Client: My target is a Dabb family protein from a Bacteroidales bacterium: MVRYCVMWKFKPSDGKTSKELAEDVKEKYESLLGLVPGLKSIEVGVNRNEGKTSYDAVMLADFDNWEALAAYKADTLRGNVIQYVKTIAEVRAKVEYER

The starting nanobody, numbered sequentially along its chain, is: QVQLQESGGGLVQAGGSLRLSCAASGRTNNLNVHGWFRKAPGKEREFVAAILWSIRDTYYADSVKGRFAFSRDNAKNTVYLQMNSLKPEDTAVYYCVAKKFTTRRGGRPIAEVYWGQGTQVTVSS

Predicted starting complex, target first:
């Protein structure tokens, strides 16, 4: 099992706060479950805490293996979500590991 | 729980147009995603276009952007795919898909995804 984790800090835009954007991102990513082959689970947590070192959201996704993660990264439906997120993300960090 | 009925497929020459329809019936409350995938012989099913209802956002595969247009009729629980400037590479069975909001059971996410039977689109060169 492979876990893919991504965290973001969002810049306010389109008349929305960072938290409102985080909720939109949560909805977009979680909608992928069942539509992207090899995606076993996905969750986006919106951070309820504020602070200099706090990010706005984290995505946690699980895959059967590294090949499934690679296919997810190449998936065109997911690609539309990433295209959107790139327009609002100020900072992005990621970790990928075996569990 | 949700039944999807596609229509509007057929044979068309390259450069032509078709309009696909997909009507959703049954327990259609809490639908979040409604859209289209396609499968050509020897290829895996690929995403074409979809709407995410909760934020009213519409997505397109890069291969169809500018040629295909997604629309909806809320009163009829129906989505449409207007396909223009069709190419032989668009030849496939087109499947309607609908998905409810992801729910959780014992911490595990559950996806409820419904597929139509498919409608054939054939684009002759």
């Amino acid at each position: 099992m492979v876990r893919y984790c991504v965290m973001w800090k969002f810049k306010p835009s389109d008349g929305k706060t960072s938290k409102e954007l985080a909720e939109d991102v949560k909805e977009k990513y979680e909608s992928l479950l069942g539509l992207v082959p090899g995606l076993k689970s996905i969750e986006v947590g919106v951070n309820r805490n504020e602070g200099k070192t706090s990010y706005d959201a984290v995505m946690l996704a699980d895959f059967d293996n590294w090949e499934a993660l690679a296919a997810y990264k190449a998936d065109t439906l997911r690609g539309n979500v990433i295209q959107y997120v790139k327009t609002i993300a100020e900072v992005r960090a990621k970790v990928e590991y075996e569990r | 729980q949700v039944q999807l009925q596609e229509s509007g497929g057929g044979l068309v020459q390259a450069g032509g147009s078709l309009r696909l329809s997909c009507a959703a019936s049954g327990r259609t409350n809490n639908l979040n995603v409604h859209g289209w995938f396609r499968k050509a012989p020897g290829k895996e099913r690929e995403f074409v276009a979809a709407i995410l209802w909760s934020i009213r956002d519409t997505y397109y595969a890069d291969s169809v952007k500018g040629r295909f247009a997604f629309s909806r009729d809320n009163a009829k629980n129906t989505v449409y795919l207007q396909m223009n400037s069709l190419k032989p590479e668009d030849t496939a069975v087109y499947y309607c898909v609908a998905k409810k909001f992801t729910t959780r059971r014992g911490g595990r996410p559950i996806a409820e995804v419904y597929w139509g039977q498919g409608t054939q689109v054939t684009v002759s060169s």

Consultant: Every structure and outcome here is computed, with effects on binding inferred from modelled complexes rather than measured.

Client: What does A111I in the nanobody's CDR3 do?

Consultant: The mutant is far less likely to bind, by the model. Ala111 rests against the target's Leu33, whereas with isoleucine no reliable complex emerges. The spot may be too tight for a larger, branched side chain.

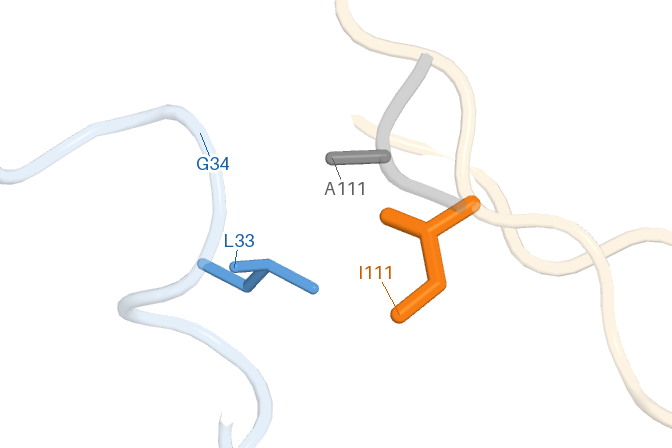
A111I beside the target's Leu33 and Gly34, with the old side chain gray, the new one orange and target residues blue. Each close-up shows one of several predicted models, with close polar atoms joined by dashes; a bond that most other predictions lack is treated as absent in the text.

Client: And L52Q, in CDR2?

Consultant: That is expected to hurt badly. Leu52 lies against Lys28 and Ser31 on a target helix, and the glutamine mutant cannot be placed with confidence. A polar amide is probably a poor replacement for that hydrocarbon contact.

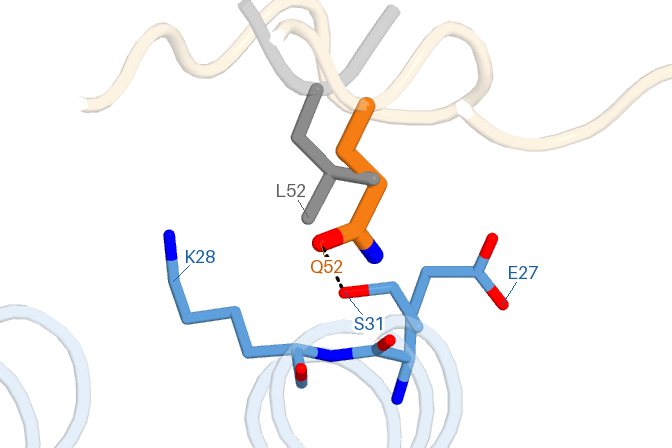
L52Q near the target's Glu27, Lys28 and Ser31.

Client: How about the shorter amide, L52N?

Consultant: It is a much poorer predicted binder than the starting design, again with no dependable binding arrangement. Both amides give up leucine's nonpolar surface, which suggests that its fit against the target helix matters.

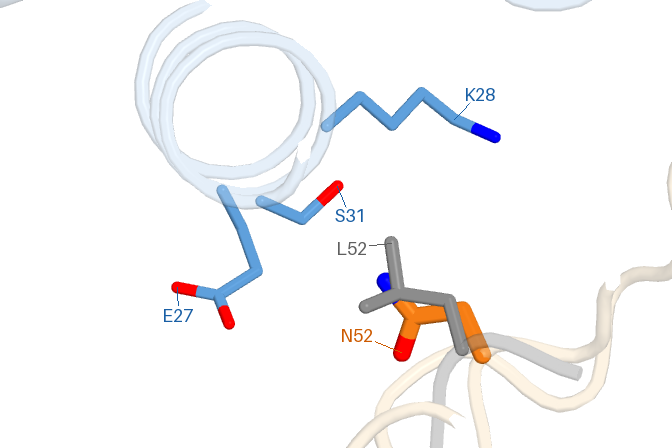
L52N laid onto the earlier design's pose, with the target's Glu27, Lys28 and Ser31.

Client: What happens with T102Y in CDR3?

Consultant: The substitution is predicted to destabilize the complex severely. Thr102 hydrogen-bonds to the backbone of the target's Glu30, while tyrosine finds no lasting partner. The binder's Pro109 also leaves the target's Leu33 and Ser41, and new backbone bonds from the binder's Lys99 apparently don't compensate.

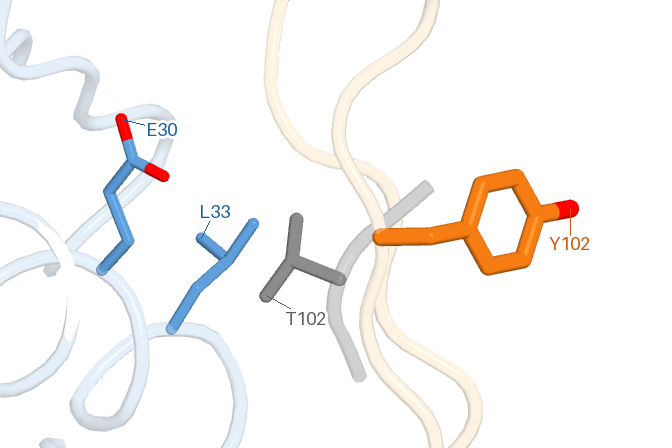
T102Y with the target's Glu30 and Leu33.

Client: What about L52Y?

Consultant: It is expected to reduce affinity sharply. Tyrosine keeps the target's Ser31 but trades Lys28 for Leu77. Elsewhere, the binder's Arg104 ends up near the target's Lys26, a like charge. The ring may shift the way the nanobody sits.

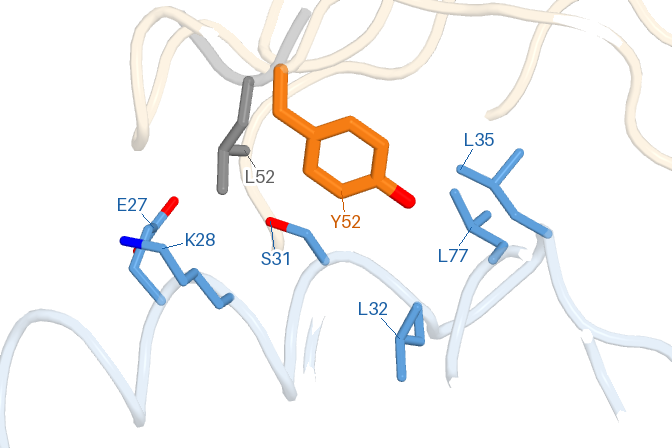
L52Y among the target's Glu27, Lys28, Ser31, Leu32, Leu35 and Leu77.

Client: And F101K, in CDR3?

Consultant: This mutant is more likely to bind, by the model, and becomes the current lead. Phe101 only grazes the target's Glu27, whereas lysine forms a salt bridge with it. A flexible, positive side chain plausibly suits that carboxylate better than a nonpolar ring does.

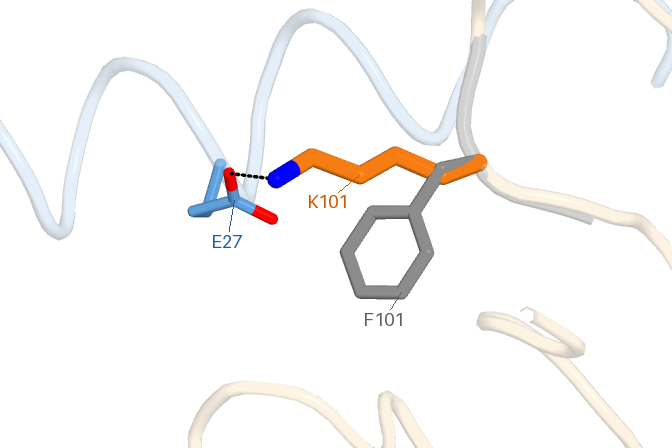
F101K next to the target's Glu27.

Client: With Lys101 in place, what does V33F in CDR1 do?

Consultant: Predicted binding is about the same, so the current lead stays. Phenylalanine keeps valine's contact with the target's Leu35 and adds Leu77. However, the binder's Tyr59 loses its hydrogen bond to the target's Lys28, and Arg104 its salt bridge to the target's Glu43. Gains and losses may cancel.

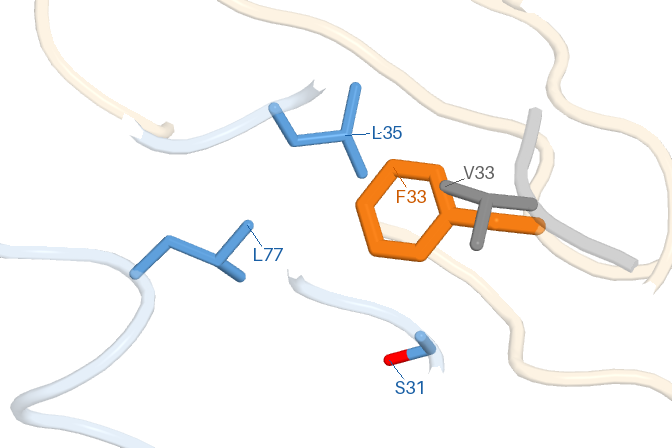
V33F with the target's Ser31, Leu35 and Leu77.

Client: How does K99G in CDR3 fare?

Consultant: It is a poorer predicted binder than the current lead. Lys99 leans on the target's Leu33 and Leu35, presumably through its hydrocarbon stem, and glycine has nothing to offer them. The loop may also loosen: the binder's Thr102 and Arg104 lose their polar bonds, although Lys101 gains a salt bridge to the target's Glu30.

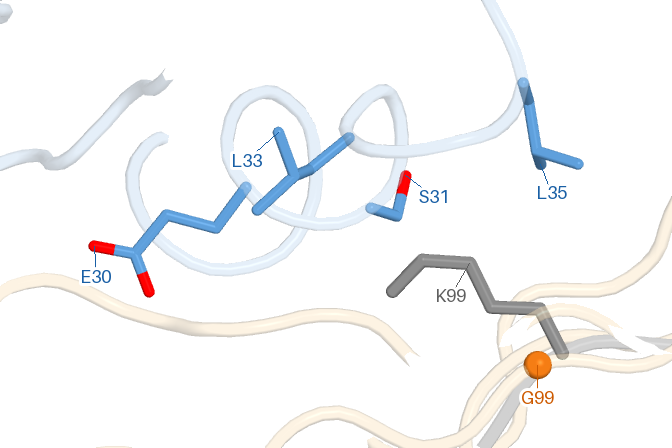
K99G near the target's Glu30, Ser31, Leu33 and Leu35.

Client: And P109V, further along that loop?

Consultant: Valine is expected to hurt. Pro109 touches both Leu33 and Ser41 on the target, while valine keeps only Leu33. Proline's rigid ring may also help hold CDR3 in shape.

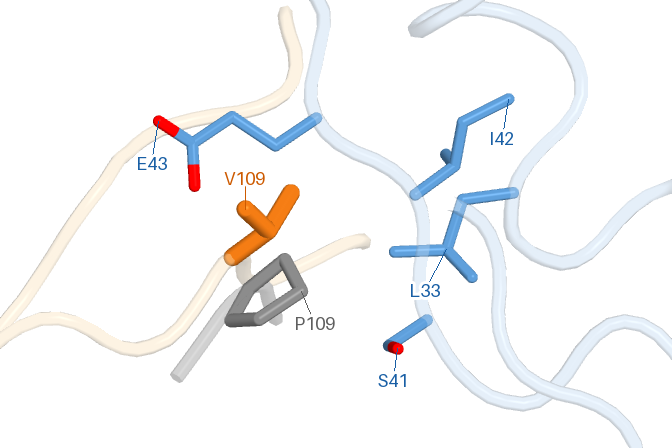
P109V beside the target's Leu33, Ser41, Ile42 and Glu43.

Client: What about K101R?

Consultant: The model sees no real change, and lysine is kept. Arginine makes the same salt bridge to the target's Glu27, suggesting that positive charge counts for more here than the exact side chain.

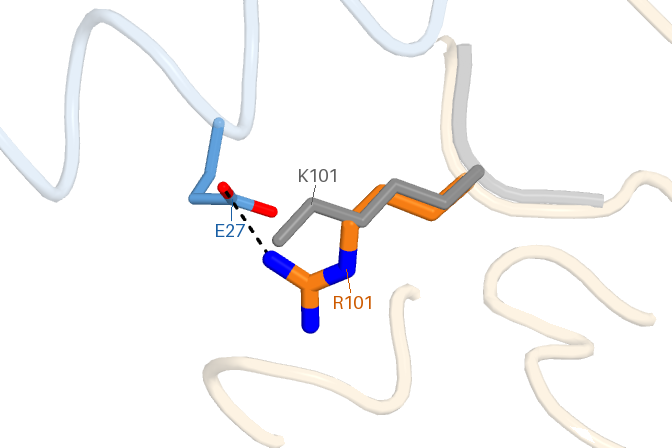
K101R with the target's Glu27.

Client: What does N32F in CDR1 do?

Consultant: It is predicted to destabilize the complex. Asn32 just brushes the target's Glu27 and Ser31, and phenylalanine presses against both, while the binder's Tyr59 slips off the target's Leu77. The ring may be too bulky for this polar patch.

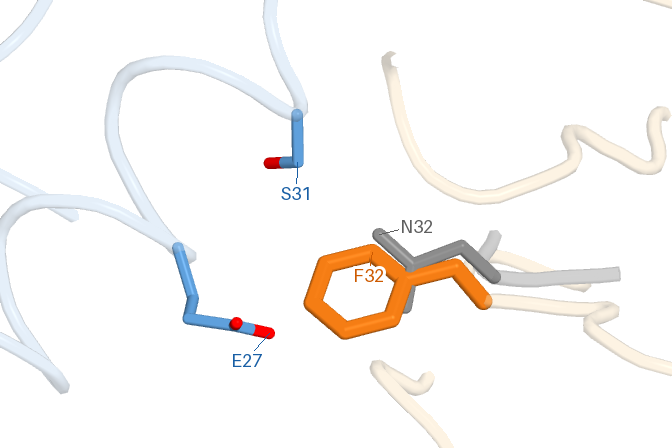
N32F near the target's Glu27 and Ser31.

Client: And Y59D, in CDR2?

Consultant: The mutant is about as likely to bind, by the model, and is not carried forward. Tyr59 hydrogen-bonds to the target's Lys28 and touches Leu77 and Asn80. Aspartate keeps only Asn80, adding a hydrogen bond to it. The ring's contacts seem replaceable, so losing Leu77 may explain little in other mutants.

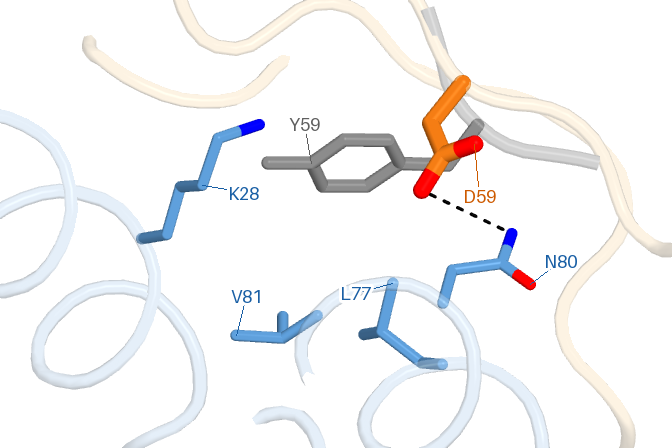
Y59D with the target's Lys28, Leu77, Asn80 and Val81.

Client: How about V33R?

Consultant: Arginine is expected to reduce affinity. Like valine it touches the target's Leu35, and it adds a hydrogen bond to Ser31, but the binder's Tyr60 loses its backbone bond to the target's Asn80. Since phenylalanine is tolerated, charge beside a hydrophobic patch is a likelier problem than size alone.

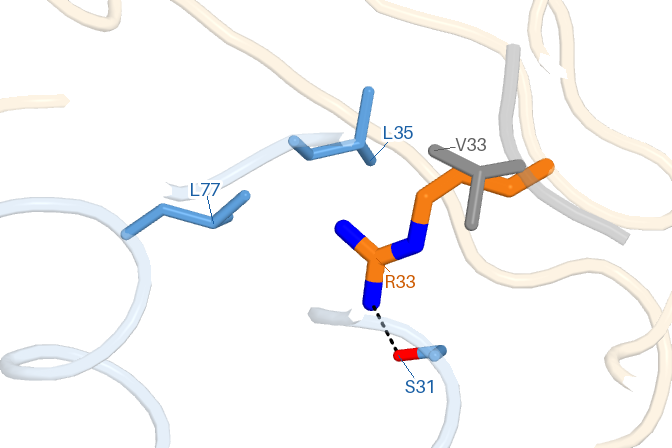
V33R near the target's Ser31, Leu35 and Leu77.

Client: What does L52Y do in the current lead, alongside Lys101?

Consultant: It makes a poorer predicted binder here too, though the drop is less severe. Tyrosine now keeps both of leucine's target partners, Lys28 and Ser31, while the binder's Tyr59 leaves the target's Leu77 and leans on Lys28. These contacts don't clearly explain the loss.

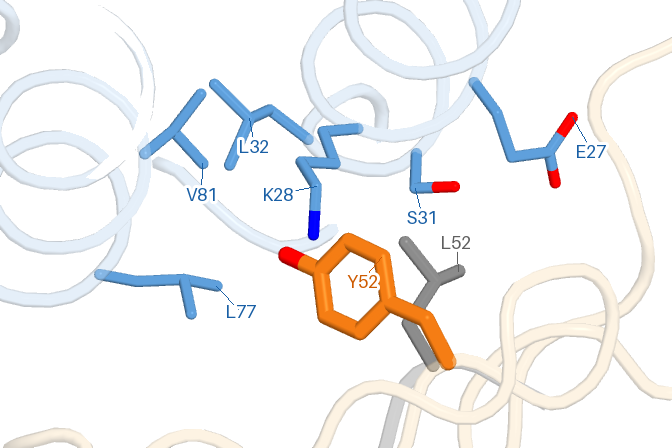
L52Y among the target's Glu27, Lys28, Ser31, Leu32, Leu77 and Val81.

Client: And A111W?

Consultant: Tryptophan is predicted to destabilize the complex greatly. It gives up alanine's contact with the target's Leu33 and only skims Glu30 and Ser31. The binder's Val33, Thr102 and Arg104 lose contacts as well, though others form. Together with isoleucine, this suggests room for only a small residue.

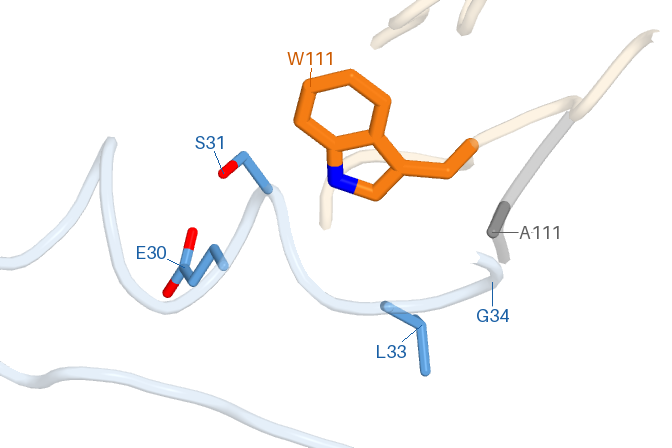
A111W with the target's Glu30, Ser31, Leu33 and Gly34.

Client: How does T102Y fare in the current lead?

Consultant: It is expected to hurt, though less than in the starting design. Again the hydrogen bond to the backbone of the target's Glu30 disappears, tyrosine holds on to nothing, and the binder's Pro109 leaves the target's Leu33. Threonine's short reach probably lets the loop sit close.

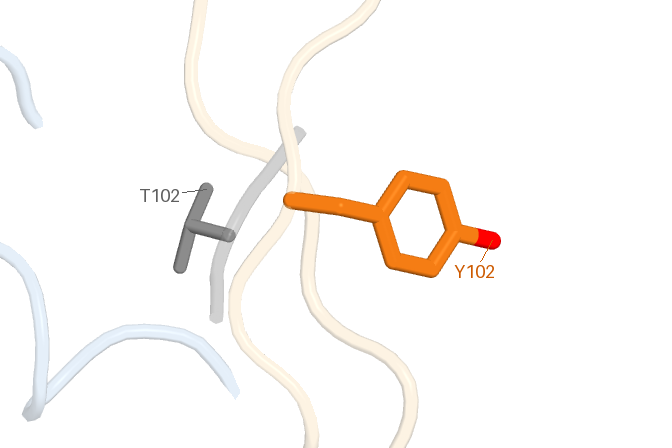
T102Y with the old binder laid onto the new pose, and no target residue near enough to draw.

Client: What about D57R in CDR2?

Consultant: By the model, this mutant is much less likely to bind. Asp57 forms a salt bridge with the target's Lys28, and arginine puts a positive charge beside that lysine. Turning attraction into repulsion is the probable cause.

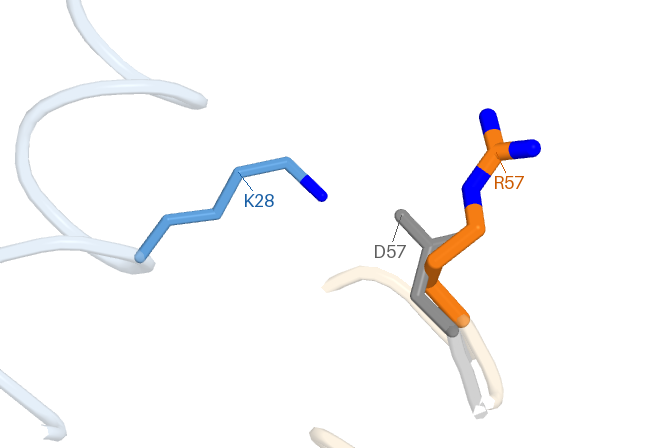
D57R next to the target's Lys28.

Client: And N32W?

Consultant: Reduced affinity is expected. Where asparagine makes only light contact, tryptophan hydrogen-bonds to the target's Glu27 and also lies against Glu30 and Ser31. Yet the binder's Thr102 loses its bond to the backbone of the target's Glu30. As with phenylalanine, a large ring may disturb more than it contributes.

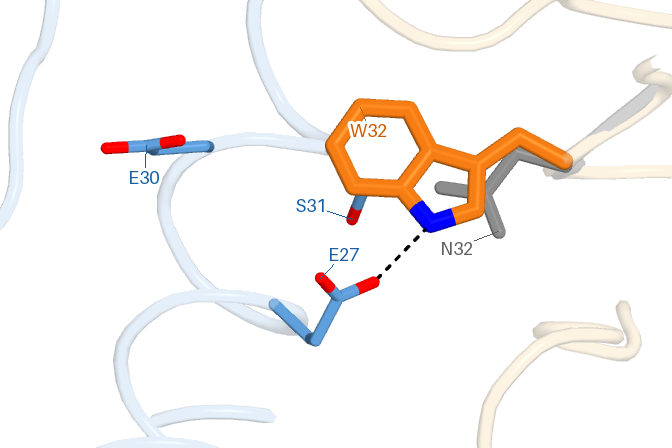
N32W with the target's Glu27, Glu30 and Ser31.

Client: What does I55L in CDR2 do?

Consultant: It is expected to enhance affinity, and the mutant becomes the current lead. Ile55 touches only the target's Lys28, while leucine spans Asp24, Glu27 and Lys28. Branching farther from the backbone may let it cover more of the helix. That seems to outweigh the binder's Leu52 leaving the target's Ser31 and Tyr59 losing its hydrogen bond to the target's Lys28.

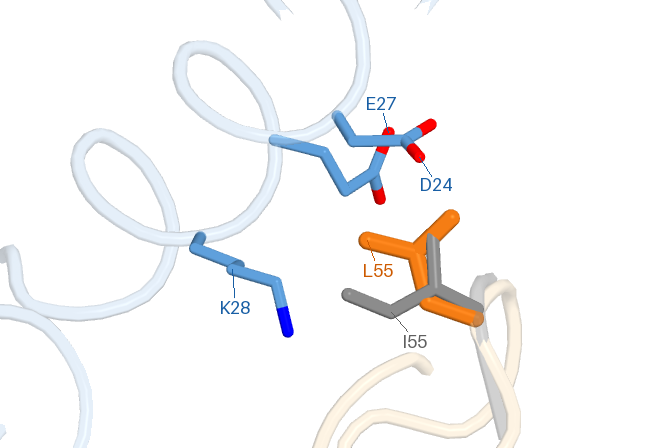
I55L beside the target's Asp24, Glu27 and Lys28.

Client: Which design is best overall?

Consultant: The one carrying F101K and I55L, a far better predicted binder than the start, with a confidently modelled interface: QVQLQESGGGLVQAGGSLRLSCAASGRTNNLNVHGWFRKAPGKEREFVAAILWSLRDTYYADSVKGRFAFSRDNAKNTVYLQMNSLKPEDTAVYYCVAKKKTTRRGGRPIAEVYWGQGTQVTVSS

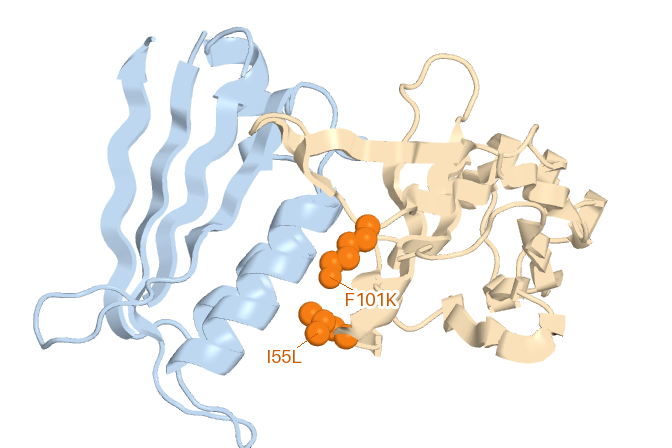
The whole final complex, with the target pale blue, the binder pale orange and side chains that differ from the start as orange spheres.

Client: So what does this target want from a binder?

Consultant: The predictions favor matched charges along its helix: lysine or arginine at binder position 101 for the target's Glu27, and Asp57 for the target's Lys28. Leucines at binder positions 52 and 55 supply nonpolar contact with that same helix, and the binder's Thr102 bonds to the backbone of the target's Glu30.

Around the target's Leu33 and Leu35, they favor a close hydrophobic fit from the binder's small Ala111, rigid Pro109, long Lys99 and a nonpolar residue at 33. The binder's Arg104 pairs with the target's Glu43, though no substitution tests it directly. Binder position 59 accepts either tyrosine or aspartate.

On the binder, the predictions argue against positive charge at 33 or 57, amides or tyrosine at 52, glycine at 99, valine at 109, and bulky side chains at 32, 102 or 111, even where they add contacts.